# A nanobody against a Nocardioides DUF3846 protein, position by position

An aspartate stands out on this face of the DUF3846 domain-containing protein from unclassified Nocardioides. It sits in a strand, and the starting nanobody's CDR1 gathered around it with hydrogen bonds. All structures here were computed, and so was each verdict on whether binding rose, fell or held; nothing was measured.

Target (possibly one domain of the protein): MIAMPLGISFPLDEREPRVLMRFDSLQDYQRAVGGYVEAISVGLDGMAFLGHDEAKLMGTPMNRRATLFWWLHQPPARQVDCINGPAVLIGPDTEDGETRDVPKSTWMLLFSTGKTFGVELQVVDSPKWHRNEADFDDFFEAALWAIELCMHRR

Starting nanobody: QVQLVESGGGLVQAGGSLRLSCAASGRTFSLLTVAWFRQAPGKEREFVAAVDFGGSTSYADSVKGRFTISRDNAKNTVFLQMNSLKPEDTAVYYCAATRRLELREDESDYSYWGQGTQVTVSS

Co-folded model of the target and the binder:
């Protein structure tokens, strides 16, 4: 039985909101990305972005929101690769091999209103966390700041 | 990264059957399109069968009706059931995977490859 998992649409146009919605079939994913579909792994949690498998060859612009979310969880991709075009975030496989919903913690983070975001950093091989003094009212601005700190730190 | 490990190869008489298995690592197995390719001595590697995200399949003409590809997402495994084997089926069989969700028959579309398993069909 194929579950109807909850996913998050990341439109290319930032004027369009992200949408939490259910996807029932490959055709739903194809419609959302505008063609044939490629999966891009998002870090250790097993989440993935779905995007058009020819997006870069077609010259489709970078999806800033999807790319920043991906870079937070996938350090090797930073400054090397990006997600292009419309994208859909989906959850990991269960132990039974079915795709599950995007975790609730993730959608609550991405759809929060009226909250501020801080950045905490941990130096490799140290248990101590350091919060910077800046607060951000947009998740993706905080994400960009965190990534830039990681790329420039020695 | 996806690691692929084939098993089930061996020696079999013509008319016999074998079942190949391809075990994949990772937590996103359901998002892989998986195929079998084969390479006989002195020949180019050729497409055998594929199964995509939605369970759709494709087969090379030379194996249609004799071979069946299937997947078990709970076990992270793809199978190739090979029936009515012929000496011409003798080859090293490779499991390959791609993160493209739709069926592909061109080996250049596949990014992850197993080590291969030998199938030998004696007359």
């Amino acid at each position: 039985m194929i579950a109807m998992p909850l996913g998050i649409s990341f439109p290319l146009d930032e004027r369009e909101p992200r949408v939490l919605m259910r996807f029932d079939s490959l055709q739903d994913y194809q419609r959302a990305v505008g063609g044939y579909v490629e999966a891009i792994s998002v870090g250790l949690d097993g989440m993935a972005f779905l995007g058009h498998d020819e997006a870069k060859l077609m010259g489709t612009p970078m999806n800033r929101r999807a790319t920043l979310f991906w870079w937070l969880h996938q350090p090797p991709a930073r400054q090397v690769d990006c997600i292009n075009g419309p994208a859909v975030l989906i959850g990991p496989d269960t132990e039974d091999g079915e795709t599950r919903d995007v975790p609730k913690s993730t959608w609550m983070l991405l759809f929060s209103t009226g909250k501020t975001f801080g950045v905490e950093l941990q130096v490799v091989d140290s248990p101590k966390w350091h919060r910077n003094e800046a607060d951000f009212d947009d998740f993706f601005e905080a994400a960009l700041w965190a990534i830039e700190l990681c790329m420039h730190r020695r | 990264q996806v690691q692929l490990v084939e098993s089930g190869g061996g020696l079999v008489q013509a008319g016999g059957s074998l079942r190949l298995s391809c075990a994949a690592s990772g937590r996103t197995f359901s998002l892989l399109t998986v195929a079998w390719f084969r390479q006989a001595p002195g020949k180019e590697r050729e497409f055998v069968a594929a199964v995509d995200f939605g369970g759709s399949t494709s087969y090379a003409d030379s194996v249609k009706g004799r071979f069946t590809i299937s997947r078990d997402n709970a076990k992270n495994t793809v199978f190739l059931q090979m029936n009515s084997l012929k000496p011409e089926d003798t080859a090293v069989y490779y499991c390959a995977a791609t993160r493209r969700l739709e069926l592909r028959e061109d080996e250049s579309d596949y990014s992850y490859w197993g080590q291969g398993t030998q199938v030998t069909v004696s007359s």

Numbering is sequential along each chain, without an antibody scheme. The aspartate is target Asp93. Nearby, the binder's CDR2 lay against a helix carrying target Leu26 and Tyr29, and CDR3 ran along the target's Val37–Ala39 strand. Each mutant carried substitutions in the binder and was compared with the reference, meaning the best design up to that point.

## CDR2 and CDR3 at the helix and strand

Introducing Phe53→His into CDR2 sharply lowered the predicted affinity. The phenyl ring had rested against target Leu26 and Tyr29, and the mutant had no reliable pose. Histidine is smaller and more polar, so it probably suited this hydrophobic patch poorly.

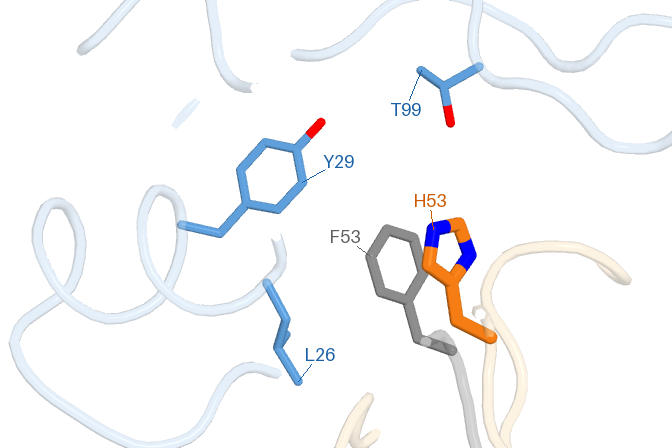
Phe53→His beside target Leu26 and Tyr29, with the old side chain gray, the new one orange and target residues blue. These views use one predicted model apiece and draw its polar contacts as dashes; the text goes by what most predictions agree on, which may be fewer bonds.

Arg100→Gly, applied to CDR3, yielded a much looser modelled binder. The arginine had only grazed target Val37, Glu38 and Asp53, yet the mutant could not be placed convincingly. Those contacts explain little; losing a positive charge near acidic residues, or making the loop more flexible, may have mattered.

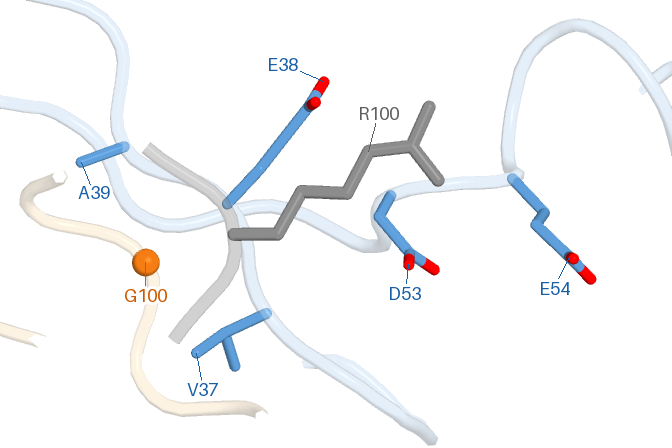
Arg100→Gly with target Val37, Glu38 and Asp53.

## The two ends of the site

On the prediction, Ser30→Arg together with Arg99→Glu made binding stronger, and this mutant became the reference. In CDR1, Ser30 had hydrogen-bonded to target Asp93 and Thr99. Arginine kept the Thr99 bond, lay against both residues, formed a salt bridge with Asp93 and reached the backbone of target Gly91. Binder Arg27 and Phe29 lost their bonds to Asp93. In CDR3, Glu99 kept the backbone pairing with target Ala39 but packed less against it. The arginine's reach is a plausible explanation, though the pair does not separate the two contributions.

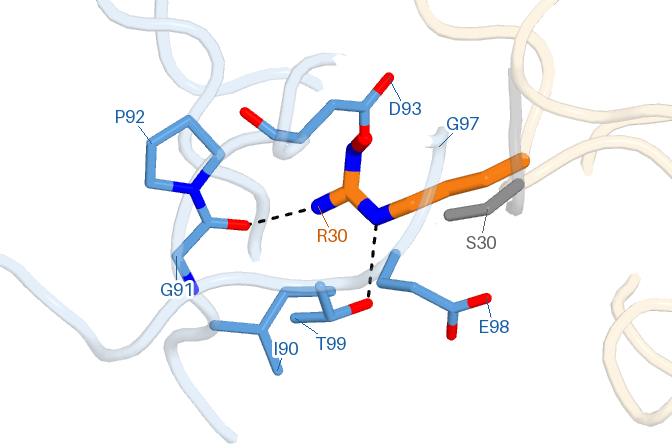
Ser30→Arg with target Gly91, Asp93 and Thr99.

Introducing Thr28→Tyr and Glu102→Thr cut the predicted affinity steeply. Thr28 in CDR1 had only brushed target Gly46 and Asp93, whereas Glu102 in CDR3 had hydrogen-bonded to target Gln30 and the Val37 backbone while leaning on Tyr36. No dependable pose emerged. Threonine may have been too short, or tyrosine too bulky.

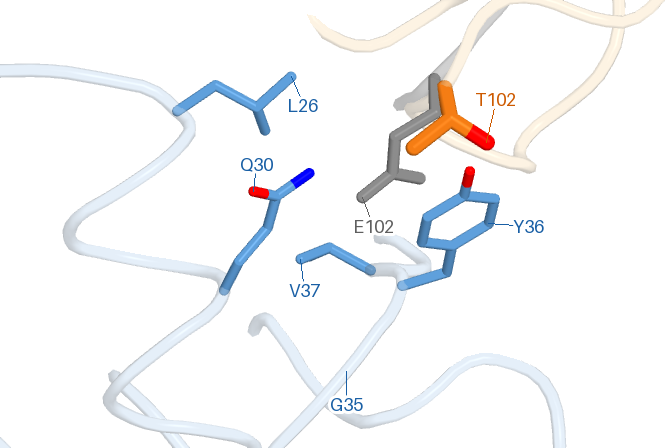
Glu102→Thr, overlaid on the earlier design's pose, with target Gln30, Tyr36 and Val37.

Glu102→Tyr with Arg104→Gln, both in CDR3, gave a far weaker computed binder. The pair removed the glutamate's hydrogen-bonding carboxylate and the arginine that formed a salt bridge with target Asp53, and the binding mode became uncertain. Relieving the like-charge proximity of Glu102 and that aspartate apparently did not compensate.

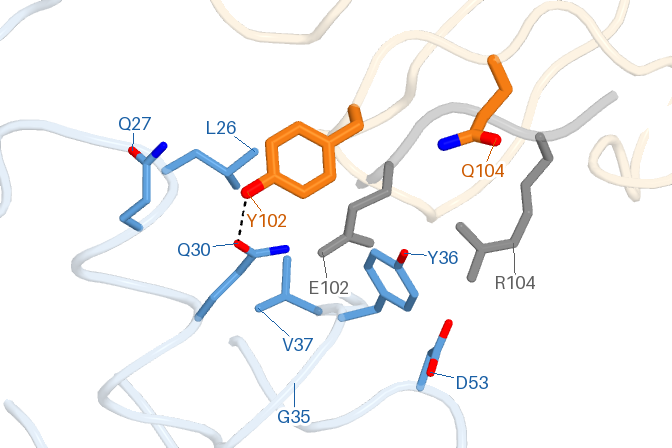
Glu102→Tyr and Arg104→Gln with target Gln30, Tyr36 and Asp53.

## The margins near target Leu26 and Gly46

Asp52→Gln in CDR2 was predicted to strengthen binding, and it was carried forward. The aspartate had made no consistent contact, and glutamine merely skimmed target Leu26, while binder Arg30 gained packing against target Gly97. These contacts hardly explain the gain, although shedding a negative charge near an acidic surface could have helped.

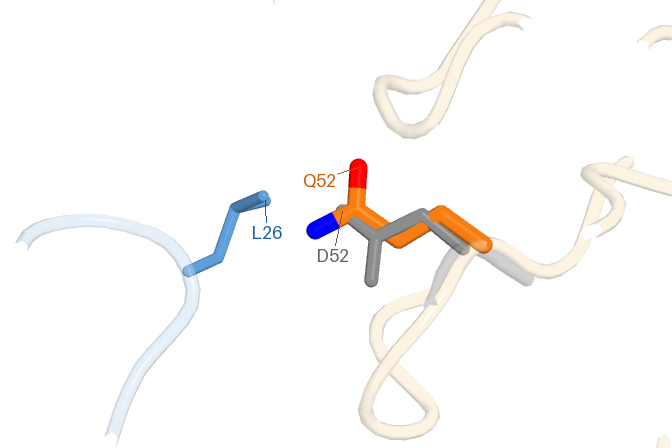
Asp52→Gln beside target Leu26.

Introducing Thr28→Asn raised the predicted affinity, so it too joined the reference. Threonine had been in only marginal contact with target Gly46, whereas asparagine hydrogen-bonded to that loop residue's backbone. Its amide reaches slightly farther than threonine's hydroxyl, which likely made the bond possible.

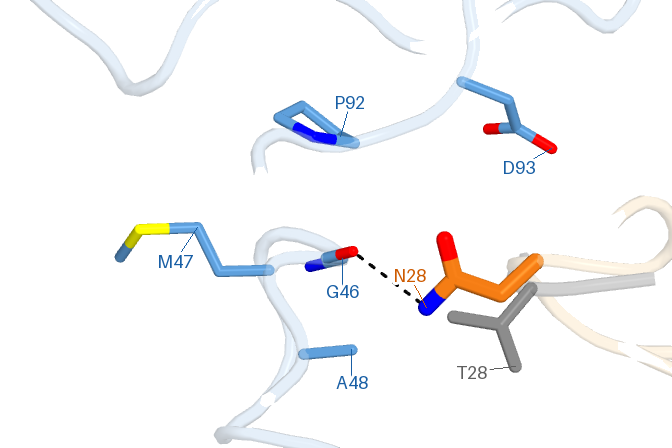
Thr28→Asn with target Gly46, Met47 and Asp93.

## Position 30 and the CDR3 stretch

Arg30→Asn combined with Leu101→Ile yielded a much looser binder in the model. By now Arg30 lay across target Asp93, Gly97, Glu98 and Thr99, bonding to Thr99 and the Gly91 backbone, though no longer through a salt bridge. Leu101 nestled against target Leu26 and Val37–Ala39, pairing its backbone with Val37. The mutant lacked a trustworthy pose, and either substitution could have been responsible.

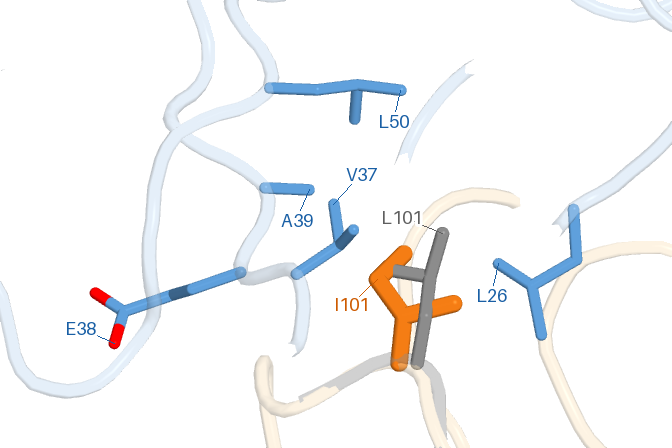
Leu101→Ile with target Leu26, Val37, Glu38 and Ala39.

On the prediction, Leu101→Val alone made binding much weaker. Valine preserved the backbone bond to target Val37 and still touched Leu26 and Val37, but no longer packed against Glu38 or Ala39. Hydrophobicity alone seemed insufficient; leucine's length and shape probably filled the space better.

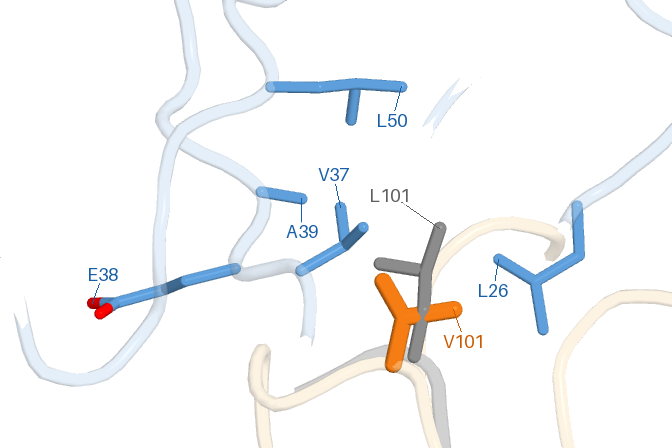
Leu101→Val with target Leu26, Val37, Glu38 and Ala39.

Introducing Arg100→Gly into this later reference greatly reduced the predicted affinity. Here the arginine had formed a salt bridge with target Asp53, and the glycine mutant again had no credible pose. That supported a role for the charge, although loop flexibility remained a possible cause.

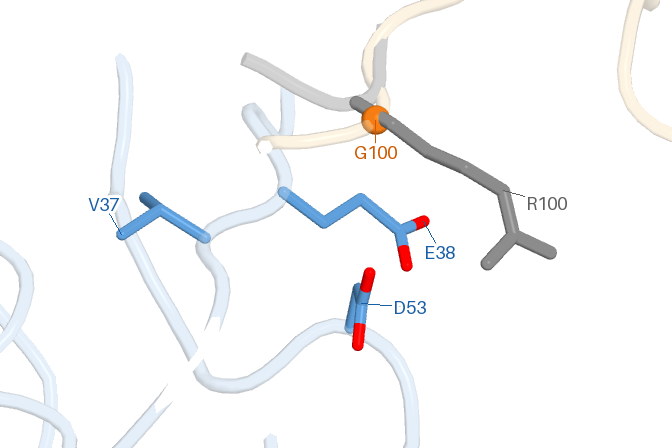
Arg100→Gly, overlaid on the earlier design's pose, with target Val37, Glu38 and Asp53.

Arg30→Asp with Glu99→Asn produced a far looser predicted binder. The arginine's contacts had spanned target Gly91 to Thr99, and binder Glu99 had paired with and rested on target Ala39; the mutant could not be positioned reliably. A short acid near target Asp93 and Glu98 would plausibly be repelled, but the Asn99 contribution was not isolated.

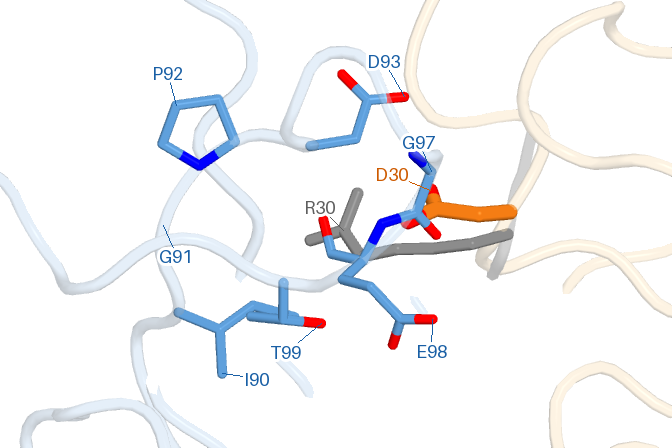
Arg30→Asp, overlaid on the earlier design's pose, with target Asp93, Glu98 and Thr99.

Glu102→Asp was expected to make binding weaker. Aspartate retained the hydrogen bonds to target Gln30 and the Val37 backbone, the Tyr36 contact and the unfavorable closeness to Asp53. Only the packing against Val37 disappeared, suggesting that glutamate's extra methylene improved the fit.

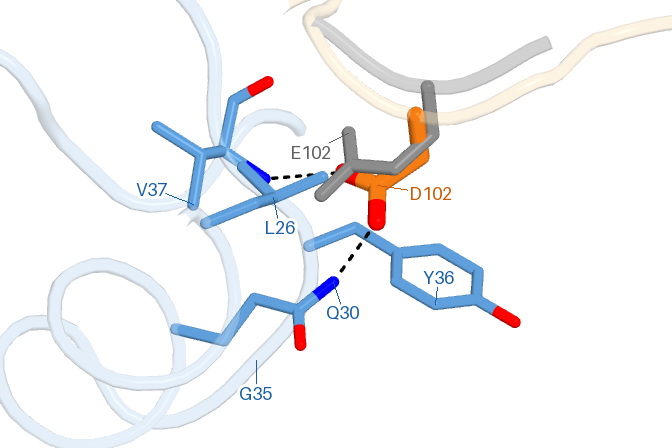
Glu102→Asp with target Gln30, Tyr36 and Val37.

## Along CDR1

Introducing Phe29→Asn markedly lowered the computed affinity. The phenylalanine had scarcely touched target Asp93, so direct contacts do not explain why the mutant lacked a clear pose. This position often tucks into the antibody fold, and a small polar residue may have left CDR1 unsupported.

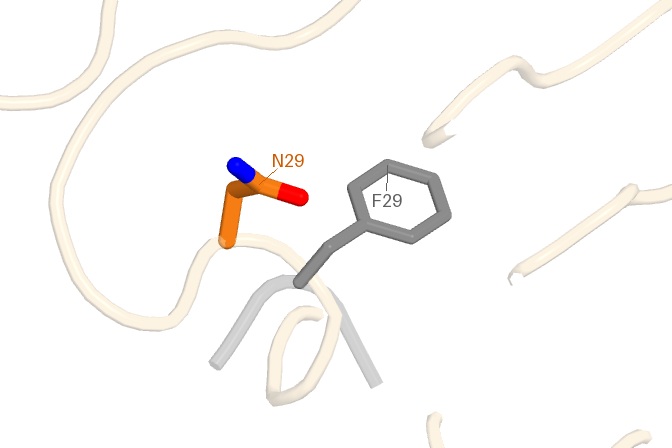
Phe29→Asn, overlaid on the earlier design's pose, with no target residue near enough to draw.

Phe29→Leu yielded a looser binder in the prediction. Leucine made no lasting target contact. Binder Asn28 traded its bond to the target Gly46 backbone for bonding and packing with Asp93, and binder Leu101 lost its hold on target Glu38. Those shifts fit the idea that phenylalanine shaped the loop, a job leucine could do only partly.

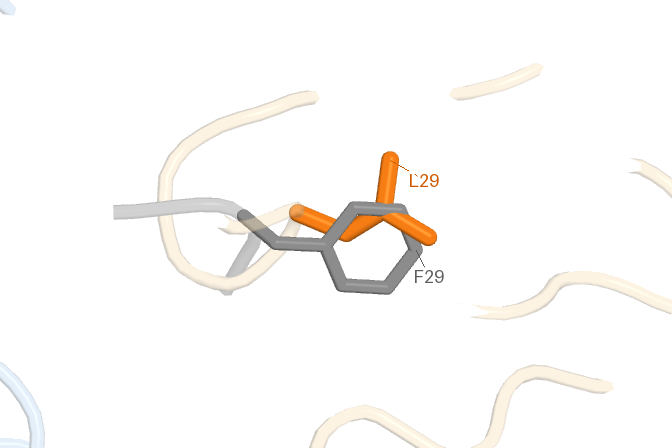
Phe29→Leu, with no target residue near enough to draw.

On the prediction, Leu31→Pro made binding far weaker. Leucine had sat against target Ala39 and Ile90, and no well-defined complex was found with proline. Its ring offers less hydrophobic reach and restricts the backbone, either of which could have spoiled the fit.

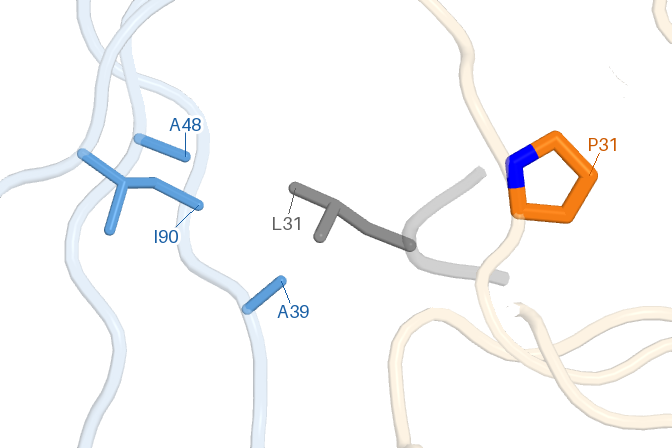
Leu31→Pro, overlaid on the earlier design's pose, with target Ala39, Ala48 and Ile90.

Introducing Arg30→Gln caused a large drop in predicted affinity. Glutamine kept the hydrogen bond to target Thr99 but lost the Gly91 backbone bond and the packing on Asp93 and Gly97–Thr99. Binder Glu102 also lost its packing against target Val37. This single substitution showed that the arginine mattered in the model, probably through both length and charge.

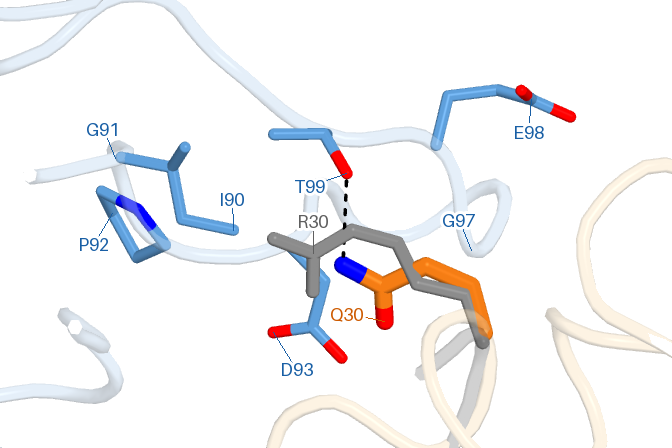
Arg30→Gln with target Gly91, Asp93 and Thr99.

Arg30→Trp and Leu101→Met, applied together, yielded a much looser modelled binder. Both residues had made broad contacts, around target Asp93 and Val37 respectively, and the mutant's placement was unresolved. Tryptophan lacks arginine's charge and flexibility, and methionine lacks leucine's branching, but their effects could not be separated.

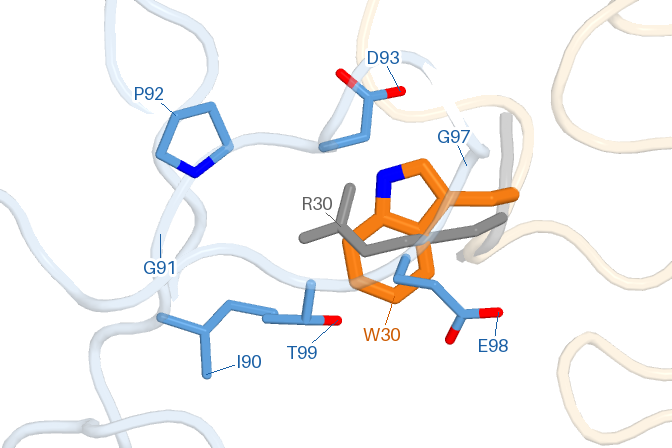
Arg30→Trp, overlaid on the earlier design's pose, with target Gly91, Asp93 and Thr99.

Arg27→Phe was predicted to weaken binding. In the reference, the arginine hydrogen-bonded to the backbone of target Leu44 and lay against Leu44 and Asp45. Phenylalanine settled against target Ala39 and Ser41 instead. The new packing apparently did not replace a polar contact with that acidic loop.

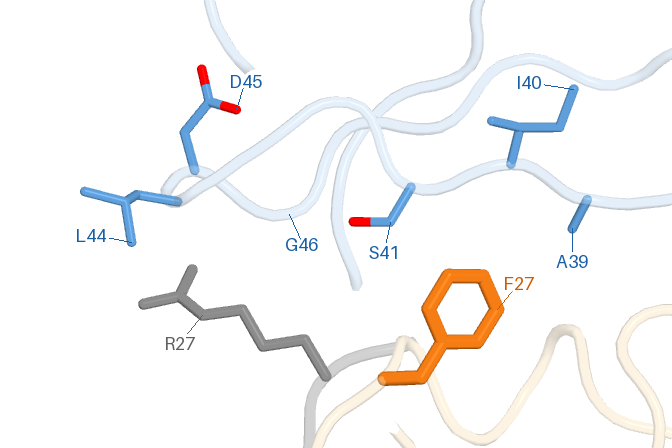
Arg27→Phe with target Ala39, Ser41, Leu44 and Asp45.

## What the target asks of a binder

The best design carried Thr28→Asn, Ser30→Arg, Asp52→Gln and Arg99→Glu. It was predicted to bind far better than the starting nanobody, with a confidently modelled interface.

Final nanobody: QVQLVESGGGLVQAGGSLRLSCAASGRNFRLLTVAWFRQAPGKEREFVAAVQFGGSTSYADSVKGRFTISRDNAKNTVFLQMNSLKPEDTAVYYCAATERLELREDESDYSYWGQGTQVTVSS

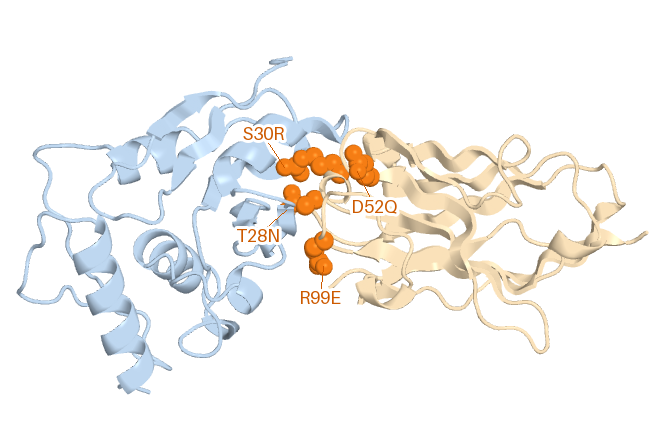
The final complex, with the target pale blue, the binder pale orange and side chains that differ from the start as orange spheres.

In CDR1, the predictions favored long, positive side chains facing the acidic surface: Arg30 across target Asp93 and Gly97–Thr99, and Arg27 at target Leu44 and Asp45. Between them, they favored an amide at binder position 28 for the target Gly46 backbone, and phenylalanine at 29, probably as loop support.

The hydrophobic contacts called for well-fitting shapes: binder Leu31 on target Ala39 and Ile90, Phe53 on target Leu26 and Tyr29, and Leu101 between target Leu26 and the Val37–Ala39 strand. CDR3 paired its backbone with that strand, with Glu102 reaching target Gln30 and Arg100 and Arg104 meeting target Asp53. Glutamine was preferred to aspartate at binder position 52, while Glu99 and Arg104 were never tested alone.

The predictions argued against shortening binder residues 30, 101 or 102, making 29 or 53 more polar, and placing phenylalanine at 27, proline at 31 or glycine at 100. They also favored caution with residues that hardly touch the target, since replacing those could still cost much of the predicted binding.